Client: The target is [Ribosomal protein bS18]-alanine N-acetyltransferase from Oscillospiraceae.

Target sequence: MNIRPMLESDVEAVFLLEQECFPDPWSRKSIRDTLQEECSCMLVAEDNGVLCGYLNSTYLFEELNLNRIAVSPNFRRRQAGVSLLRALFAFCGEHGLTRLMLEVRESNLPARRLYESLGFVTLGERKNFYQNPPETGVIMEKILEESL

Starting minibinder: MRRLKEYSPEEFKEKVARYFALRAKNLGGNLSKELIVKYMKALGVEDPEEVAEKLMEYYEEVLRGEIPDPDEVAAAVYRRVKAILEEAIARRR

Consultant: Every structure and binding effect discussed here is computed, not measured.

Client: What does p.Leu22Lys/p.Gly29Asn do to the starting binder?

Consultant: It scores far below the start. The binder's Leu22, in helix 1, rests against target Glu37, while loop residue Gly29 only grazes the target. The mutant has no reliable pose, so lost nonpolar packing and a less flexible loop are both possible causes.

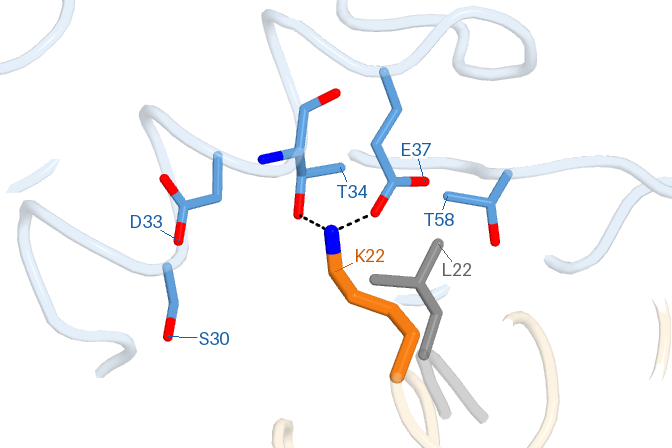
The p.Leu22Lys site near target Asp33, Glu37 and Thr58, with the old side chain gray, the new one orange and target residues blue. Each close-up shows one of several predicted models, with close polar atoms joined by dashes; only those that persist from model to model count as bonds in the text.

Client: And p.Asp71Gly, in helix 4?

Consultant: Predicted affinity decreases. Asp71 only brushes target Lys29, and glycine makes no lasting contact. The binder's Tyr19 also loses its packing on target Tyr59. Glycine may loosen the helix and remove a useful negative charge near that lysine.

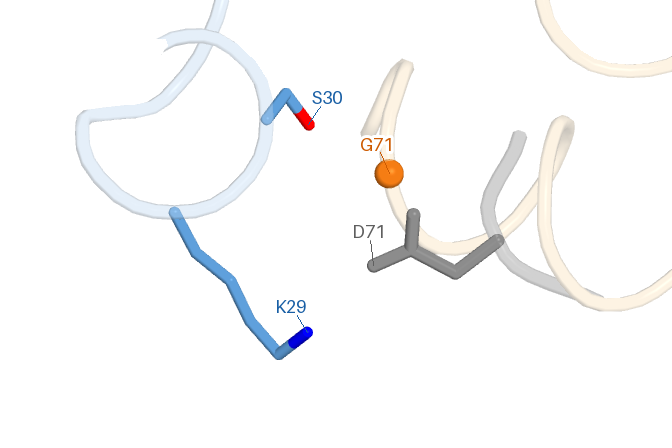
The p.Asp71Gly site with target Lys29 and Ser30.

Client: How about p.Gly28Leu/p.Gly29Pro, in the loop after helix 1?

Consultant: The pair is predicted to stabilize the complex and becomes the parent, the design that later mutations build on. Leu28 trades glycine's backbone hydrogen bond to target Arg126 for packing on Trp26 and Asn67. Pro29 settles against target Glu103 and Phe129, which glycine hardly reached. Added packing and a stiffer loop probably outweigh binder Arg23 losing its salt bridge to target Glu103, though the credit cannot be divided between the mutations.

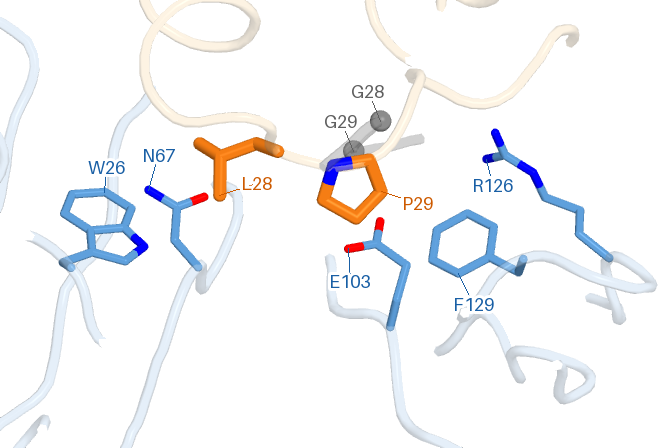
The p.Gly28Leu/p.Gly29Pro sites with target Trp26, Asn67, Glu103 and Phe129.

Client: What follows from p.Asn26Leu/p.Tyr39His/p.Asp47Pro?

Consultant: Predicted affinity increases, and all three are carried forward. The binder's Leu26 still lies against target Trp26 but lacks asparagine's hydrogen bond to Ser30. His39, in helix 2, keeps tyrosine's contact with target Phe61, gives up Leu60 and hydrogen bonds to Glu62. Binder Leu35 now packs on target Leu60 and Phe61. Loop position 47 stays off the target throughout. No single mutation can be credited.

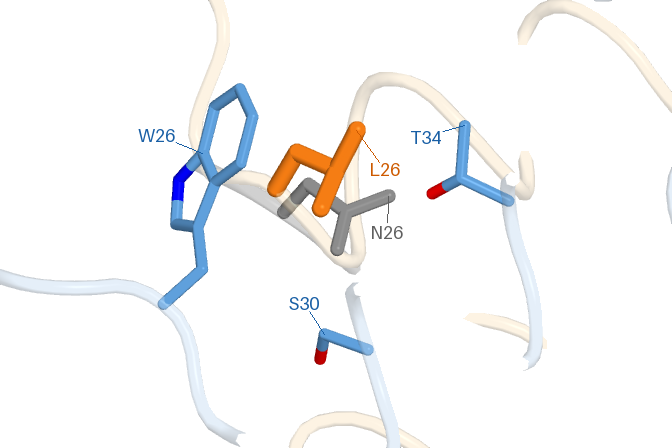
The p.Asn26Leu site with target Trp26, Ser30 and Thr34.

Client: Where does p.Ile36Met land?

Consultant: Below the parent. Isoleucine and methionine alike only skim target Leu60, so the contacts don't explain it. The branched side chain may seat helix 2 better within the binder.

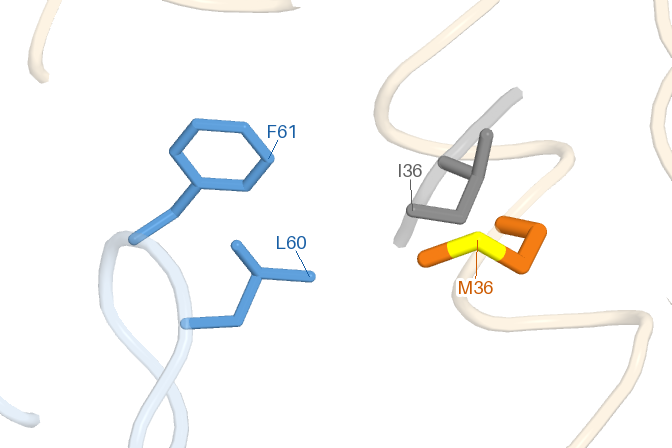
The p.Ile36Met site with target Leu60 and Phe61.

Client: What about p.Met1Arg/p.Tyr7Phe/p.Ile36Val?

Consultant: That combination is predicted to destabilize the complex greatly, and the pose shifts. Arg1 reaches target His95, where methionine had no steady partner. But Phe7 leaves the target's Phe61, which Tyr7 packed against, and Val36 loses the faint touch on Leu60. Binder Lys15 comes off Phe61 too, so poorer coverage of that ring is a plausible cause.

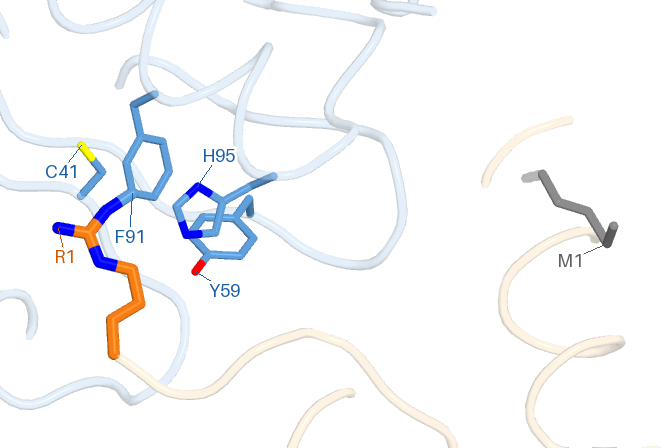
The p.Met1Arg site with target Tyr59, Phe91 and His95, the old binder laid onto the new pose.

Client: And p.Phe12Leu, in helix 1?

Consultant: It scores below the parent. Leucine still touches target Phe61, but the binder shifts, and its Tyr7, Lys15 and Val16 lose hold of that ring. New contacts from helix 2 evidently don't compensate. The larger aromatic side chain seems to organize the cluster around Phe61.

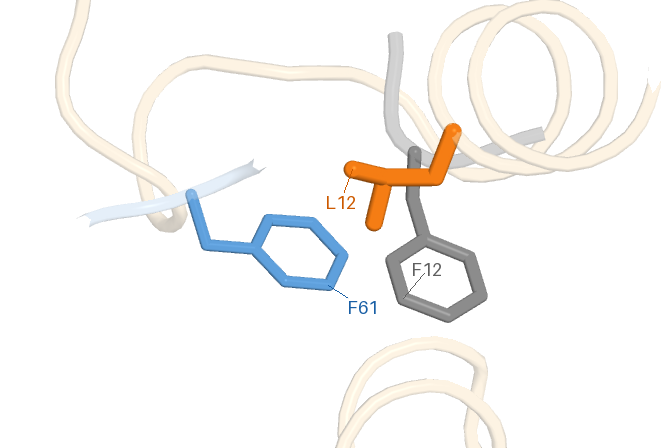
The p.Phe12Leu site with target Phe61.

Client: What happens with p.Leu26Lys?

Consultant: Predicted affinity decreases sharply. Leucine packs on target Trp26, whereas lysine, in a different pose, forms a salt bridge with Glu103, hydrogen bonds to Asn65 and touches Ile139. The positive charge appears to favor an acidic partner at the expense of the original fit.

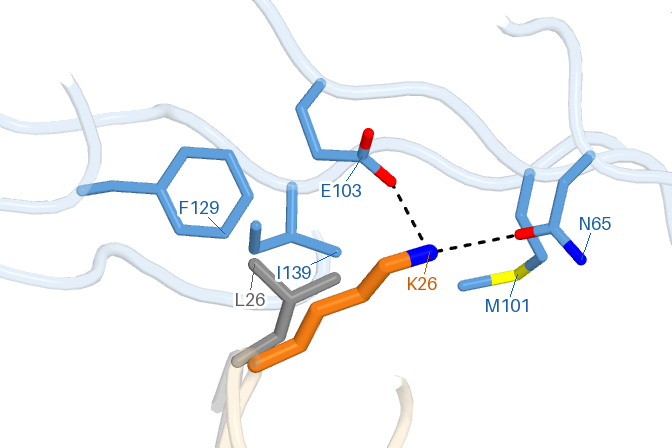
The p.Leu26Lys site with target Asn65, Glu103 and Ile139, the old binder laid onto the new pose.

Client: How does p.Asn30His compare?

Consultant: It scores about level with the parent, so Asn30 stays. This binder loop residue exchanges packing on target Phe129 for packing on Glu103, apparently an even trade between polar side chains.

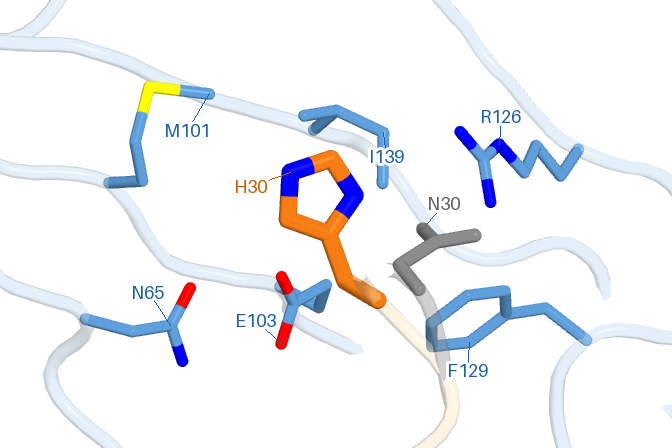
The p.Asn30His site with target Glu103 and Phe129.

Client: And its neighbor, p.Leu31Ile?

Consultant: This one scores above the parent and replaces it. Neither side chain has a steady target contact, so the interface offers no direct explanation. Isoleucine branches closer to the backbone and might help hold the loop in shape.

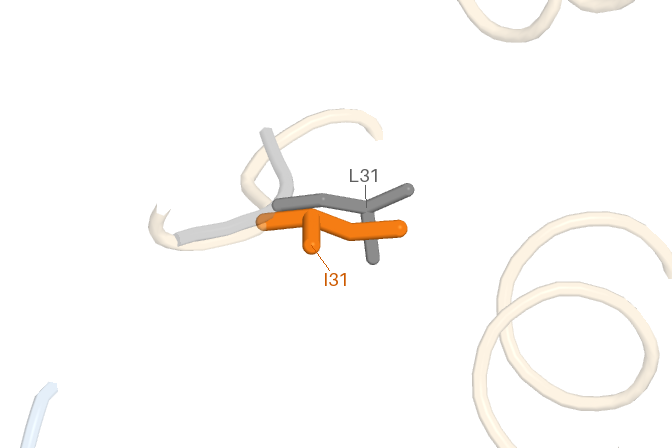
The p.Leu31Ile site, with no target residue close enough to be drawn.

Client: What does p.Tyr19Phe/p.Leu28Asn/p.Asp71Tyr give?

Consultant: A large decrease in predicted affinity, with no dependable pose. In the parent, Tyr19 lies along the target strand from Thr58 to Leu60 and hydrogen bonds to Asn65, Leu28 packs on target Asn67, and Asp71 now forms a salt bridge with target Lys29. A hydroxyl, a nonpolar side chain and a charge disappear together, and any of them could matter.

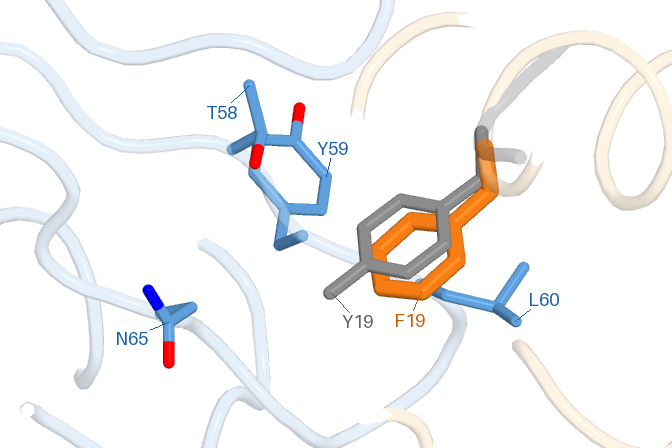
The p.Tyr19Phe site with target Thr58, Tyr59, Leu60 and Asn65.

Client: Suppose two positions revert, with p.Leu26Asn/p.His39Tyr?

Consultant: Predicted affinity is essentially unchanged, and the parent stays. Asn26 keeps the contact with target Trp26 and hydrogen bonds to Ser30, which leucine packs against. Tyr39, like histidine, touches target Phe61 and hydrogen bonds to Glu62. Either pair seems adequate, which hints that Pro47 contributed to the earlier gain, although it is never tested alone.

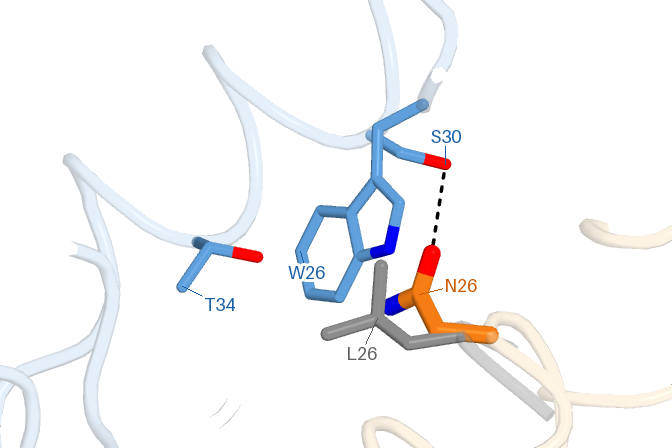
The p.Leu26Asn site with target Trp26, Ser30 and Thr34.

Client: What about p.Leu26Arg/p.Asp71Trp?

Consultant: The design falls far below the parent and adopts another pose. Arg26 abandons target Trp26 and Ser30 for salt bridges with Glu63 and Glu103. Trp71 replaces the salt bridge to target Lys29 with a hydrogen bond to the Phe129 backbone. The resemblance to lysine at binder position 26 suggests that positive charge misdirects the helix, though Trp71 may share the blame.

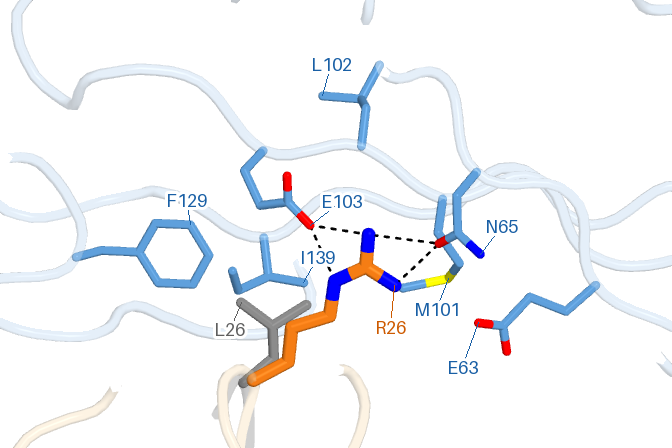
The p.Leu26Arg site with target Glu63, Asn65 and Glu103, the old binder laid onto the new pose.

Client: And p.Leu28Ile/p.His39Trp?

Consultant: They are predicted to destabilize the complex strongly. Ile28 packs on target Asn67 as leucine does. Trp39 covers target Leu60 and Phe61 but lacks histidine's hydrogen bond to Glu62. The pose shifts, breaking the hydrogen bonds from binder Tyr19 to target Asn65 and from binder Asn30 to target Glu103. Tryptophan's bulk may be responsible, but isoleucine could also reshape the loop.

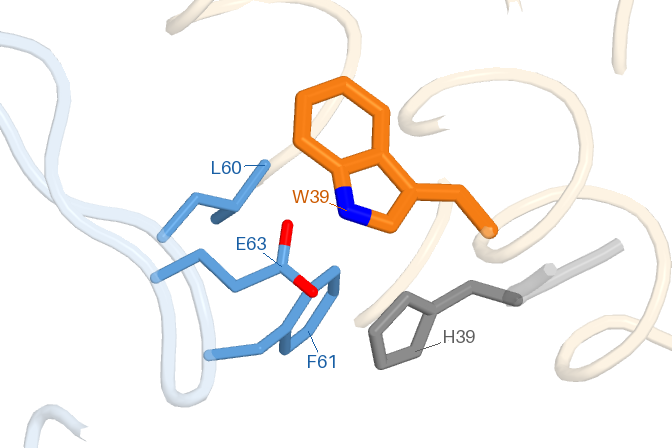
The p.His39Trp site with target Leu60, Phe61 and Glu63, the old binder laid onto the new pose.

Client: How does p.Leu26Trp/p.Ser32Tyr fare?

Consultant: Predicted affinity goes down. The new tryptophan keeps leucine's packing on target Trp26 and Ser30 and adds a hydrogen bond to Thr34. Loop residue Tyr32 packs on target Met101 and Ile139 and hydrogen bonds to Glu103, where serine scarcely met the target. These gains don't account for the result; fitting the large rings may cost more than their contacts return.

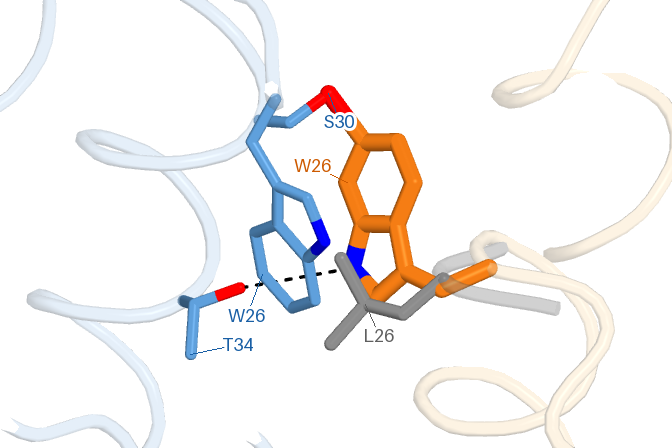
The p.Leu26Trp site with target Trp26, Ser30 and Thr34.

Client: What of p.Met1Tyr/p.Leu26Met/p.Leu35Arg?

Consultant: It scores well below the parent, a large drop. Binder position 1 stays out of contact, and Met26 keeps target Trp26 but loses Ser30. Leu35 spans target Leu60 through Glu63, while arginine gains a salt bridge to Glu63 and gives up Leu60 and Phe61. That lost hydrophobic packing is a likely cause, though it is not isolated.

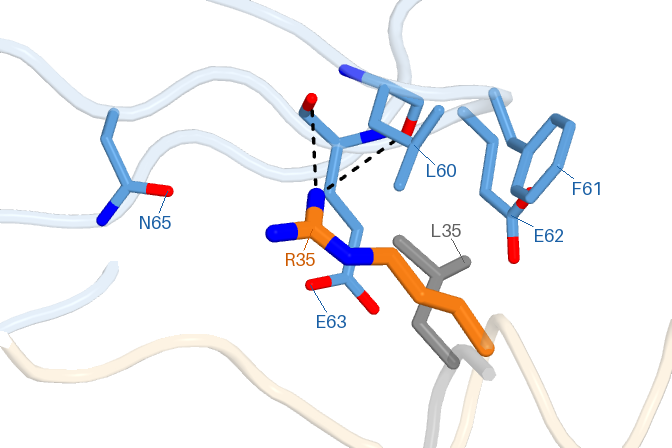
The p.Leu35Arg site with target Leu60, Phe61, Glu62 and Glu63.

Client: And p.Lys25Asn/p.Leu35Trp?

Consultant: Predicted affinity decreases steeply, and no trustworthy pose emerges. The parent's Lys25, in helix 1, pairs with target Asp33 despite the like charge of nearby Lys29. Asparagine cannot form that salt bridge, and tryptophan may be too large for Leu35's place beside target Leu60 and Phe61. Either could be at fault.

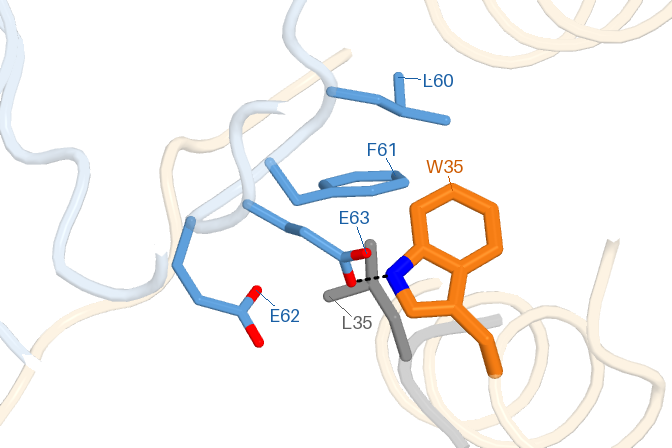
The p.Leu35Trp site with target Leu60, Phe61, Glu62 and Glu63.

Client: What does p.Met1Arg do alone?

Consultant: It scores about the same as the parent and is not kept. Neither residue holds a steady target contact, though binder Asn30 loses its packing on target Phe129. This points to p.Tyr7Phe, p.Ile36Val or the combination as the source of the earlier drop involving Arg1.

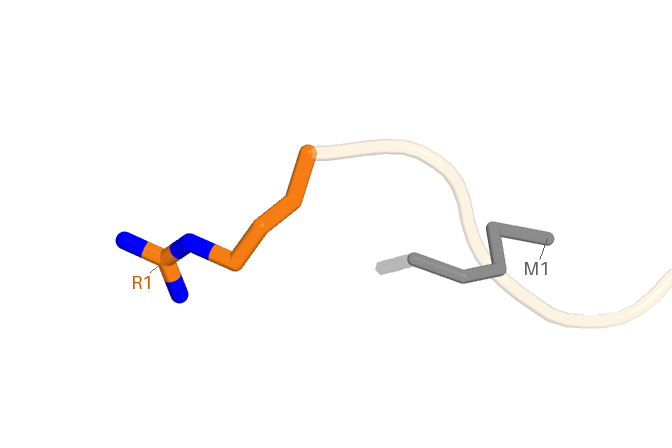
The p.Met1Arg site, the old binder laid onto the new pose, with no target residue close enough to be drawn.

Client: Which design is best overall?

Consultant: The one carrying p.Asn26Leu/p.Gly28Leu/p.Gly29Pro/p.Leu31Ile/p.Tyr39His/p.Asp47Pro. It scores far above the start, and its interface is predicted with confidence.

Final sequence: MRRLKEYSPEEFKEKVARYFALRAKLLLPNISKELIVKHMKALGVEPPEEVAEKLMEYYEEVLRGEIPDPDEVAAAVYRRVKAILEEAIARRR

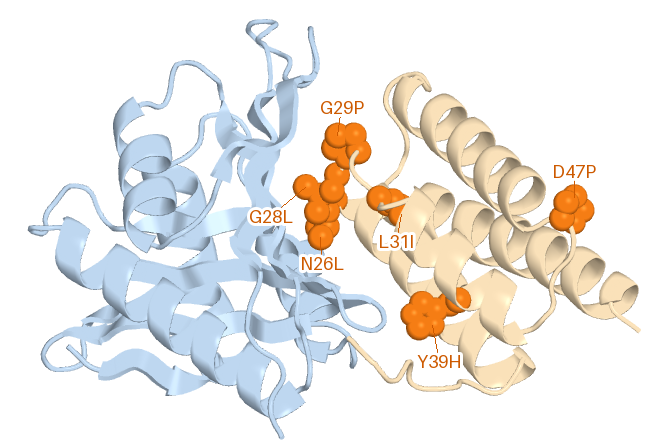
The final complex, with the target pale blue, the binder pale orange and side chains that differ from the start as orange spheres.

Client: So what does this target want from a binder?

Consultant: The predictions favor hydrophobic cover for target Leu60 and Phe61, supplied by binder Tyr7, Phe12, Val16, Leu35 and histidine or tyrosine at 39. Binder Tyr19 adds a ring along the target strand and a hydroxyl for Asn65, with Leu22 and Arg23 contacting the strand nearby. Binder position 26 suits a modest, uncharged side chain, leucine or asparagine, against target Trp26. In the following loop, the favored arrangement has Leu28 on target Asn67, Pro29 on target Phe129, a polar residue at 30 and isoleucine at 31.

Around these, the best model pairs binder Arg18, Lys25, Lys38 and Asp71 with target Glu37, Asp33, Glu62 and Lys29, respectively. The predictions argue against positive charge at binder position 26, leucine at 12, methionine at 36 and glycine at 71. Less certainly, since these come only in combinations, they disfavor arginine or tryptophan at 35 and tryptophan at 39. New salt bridges or larger rings are not expected to pay when they displace the existing packing.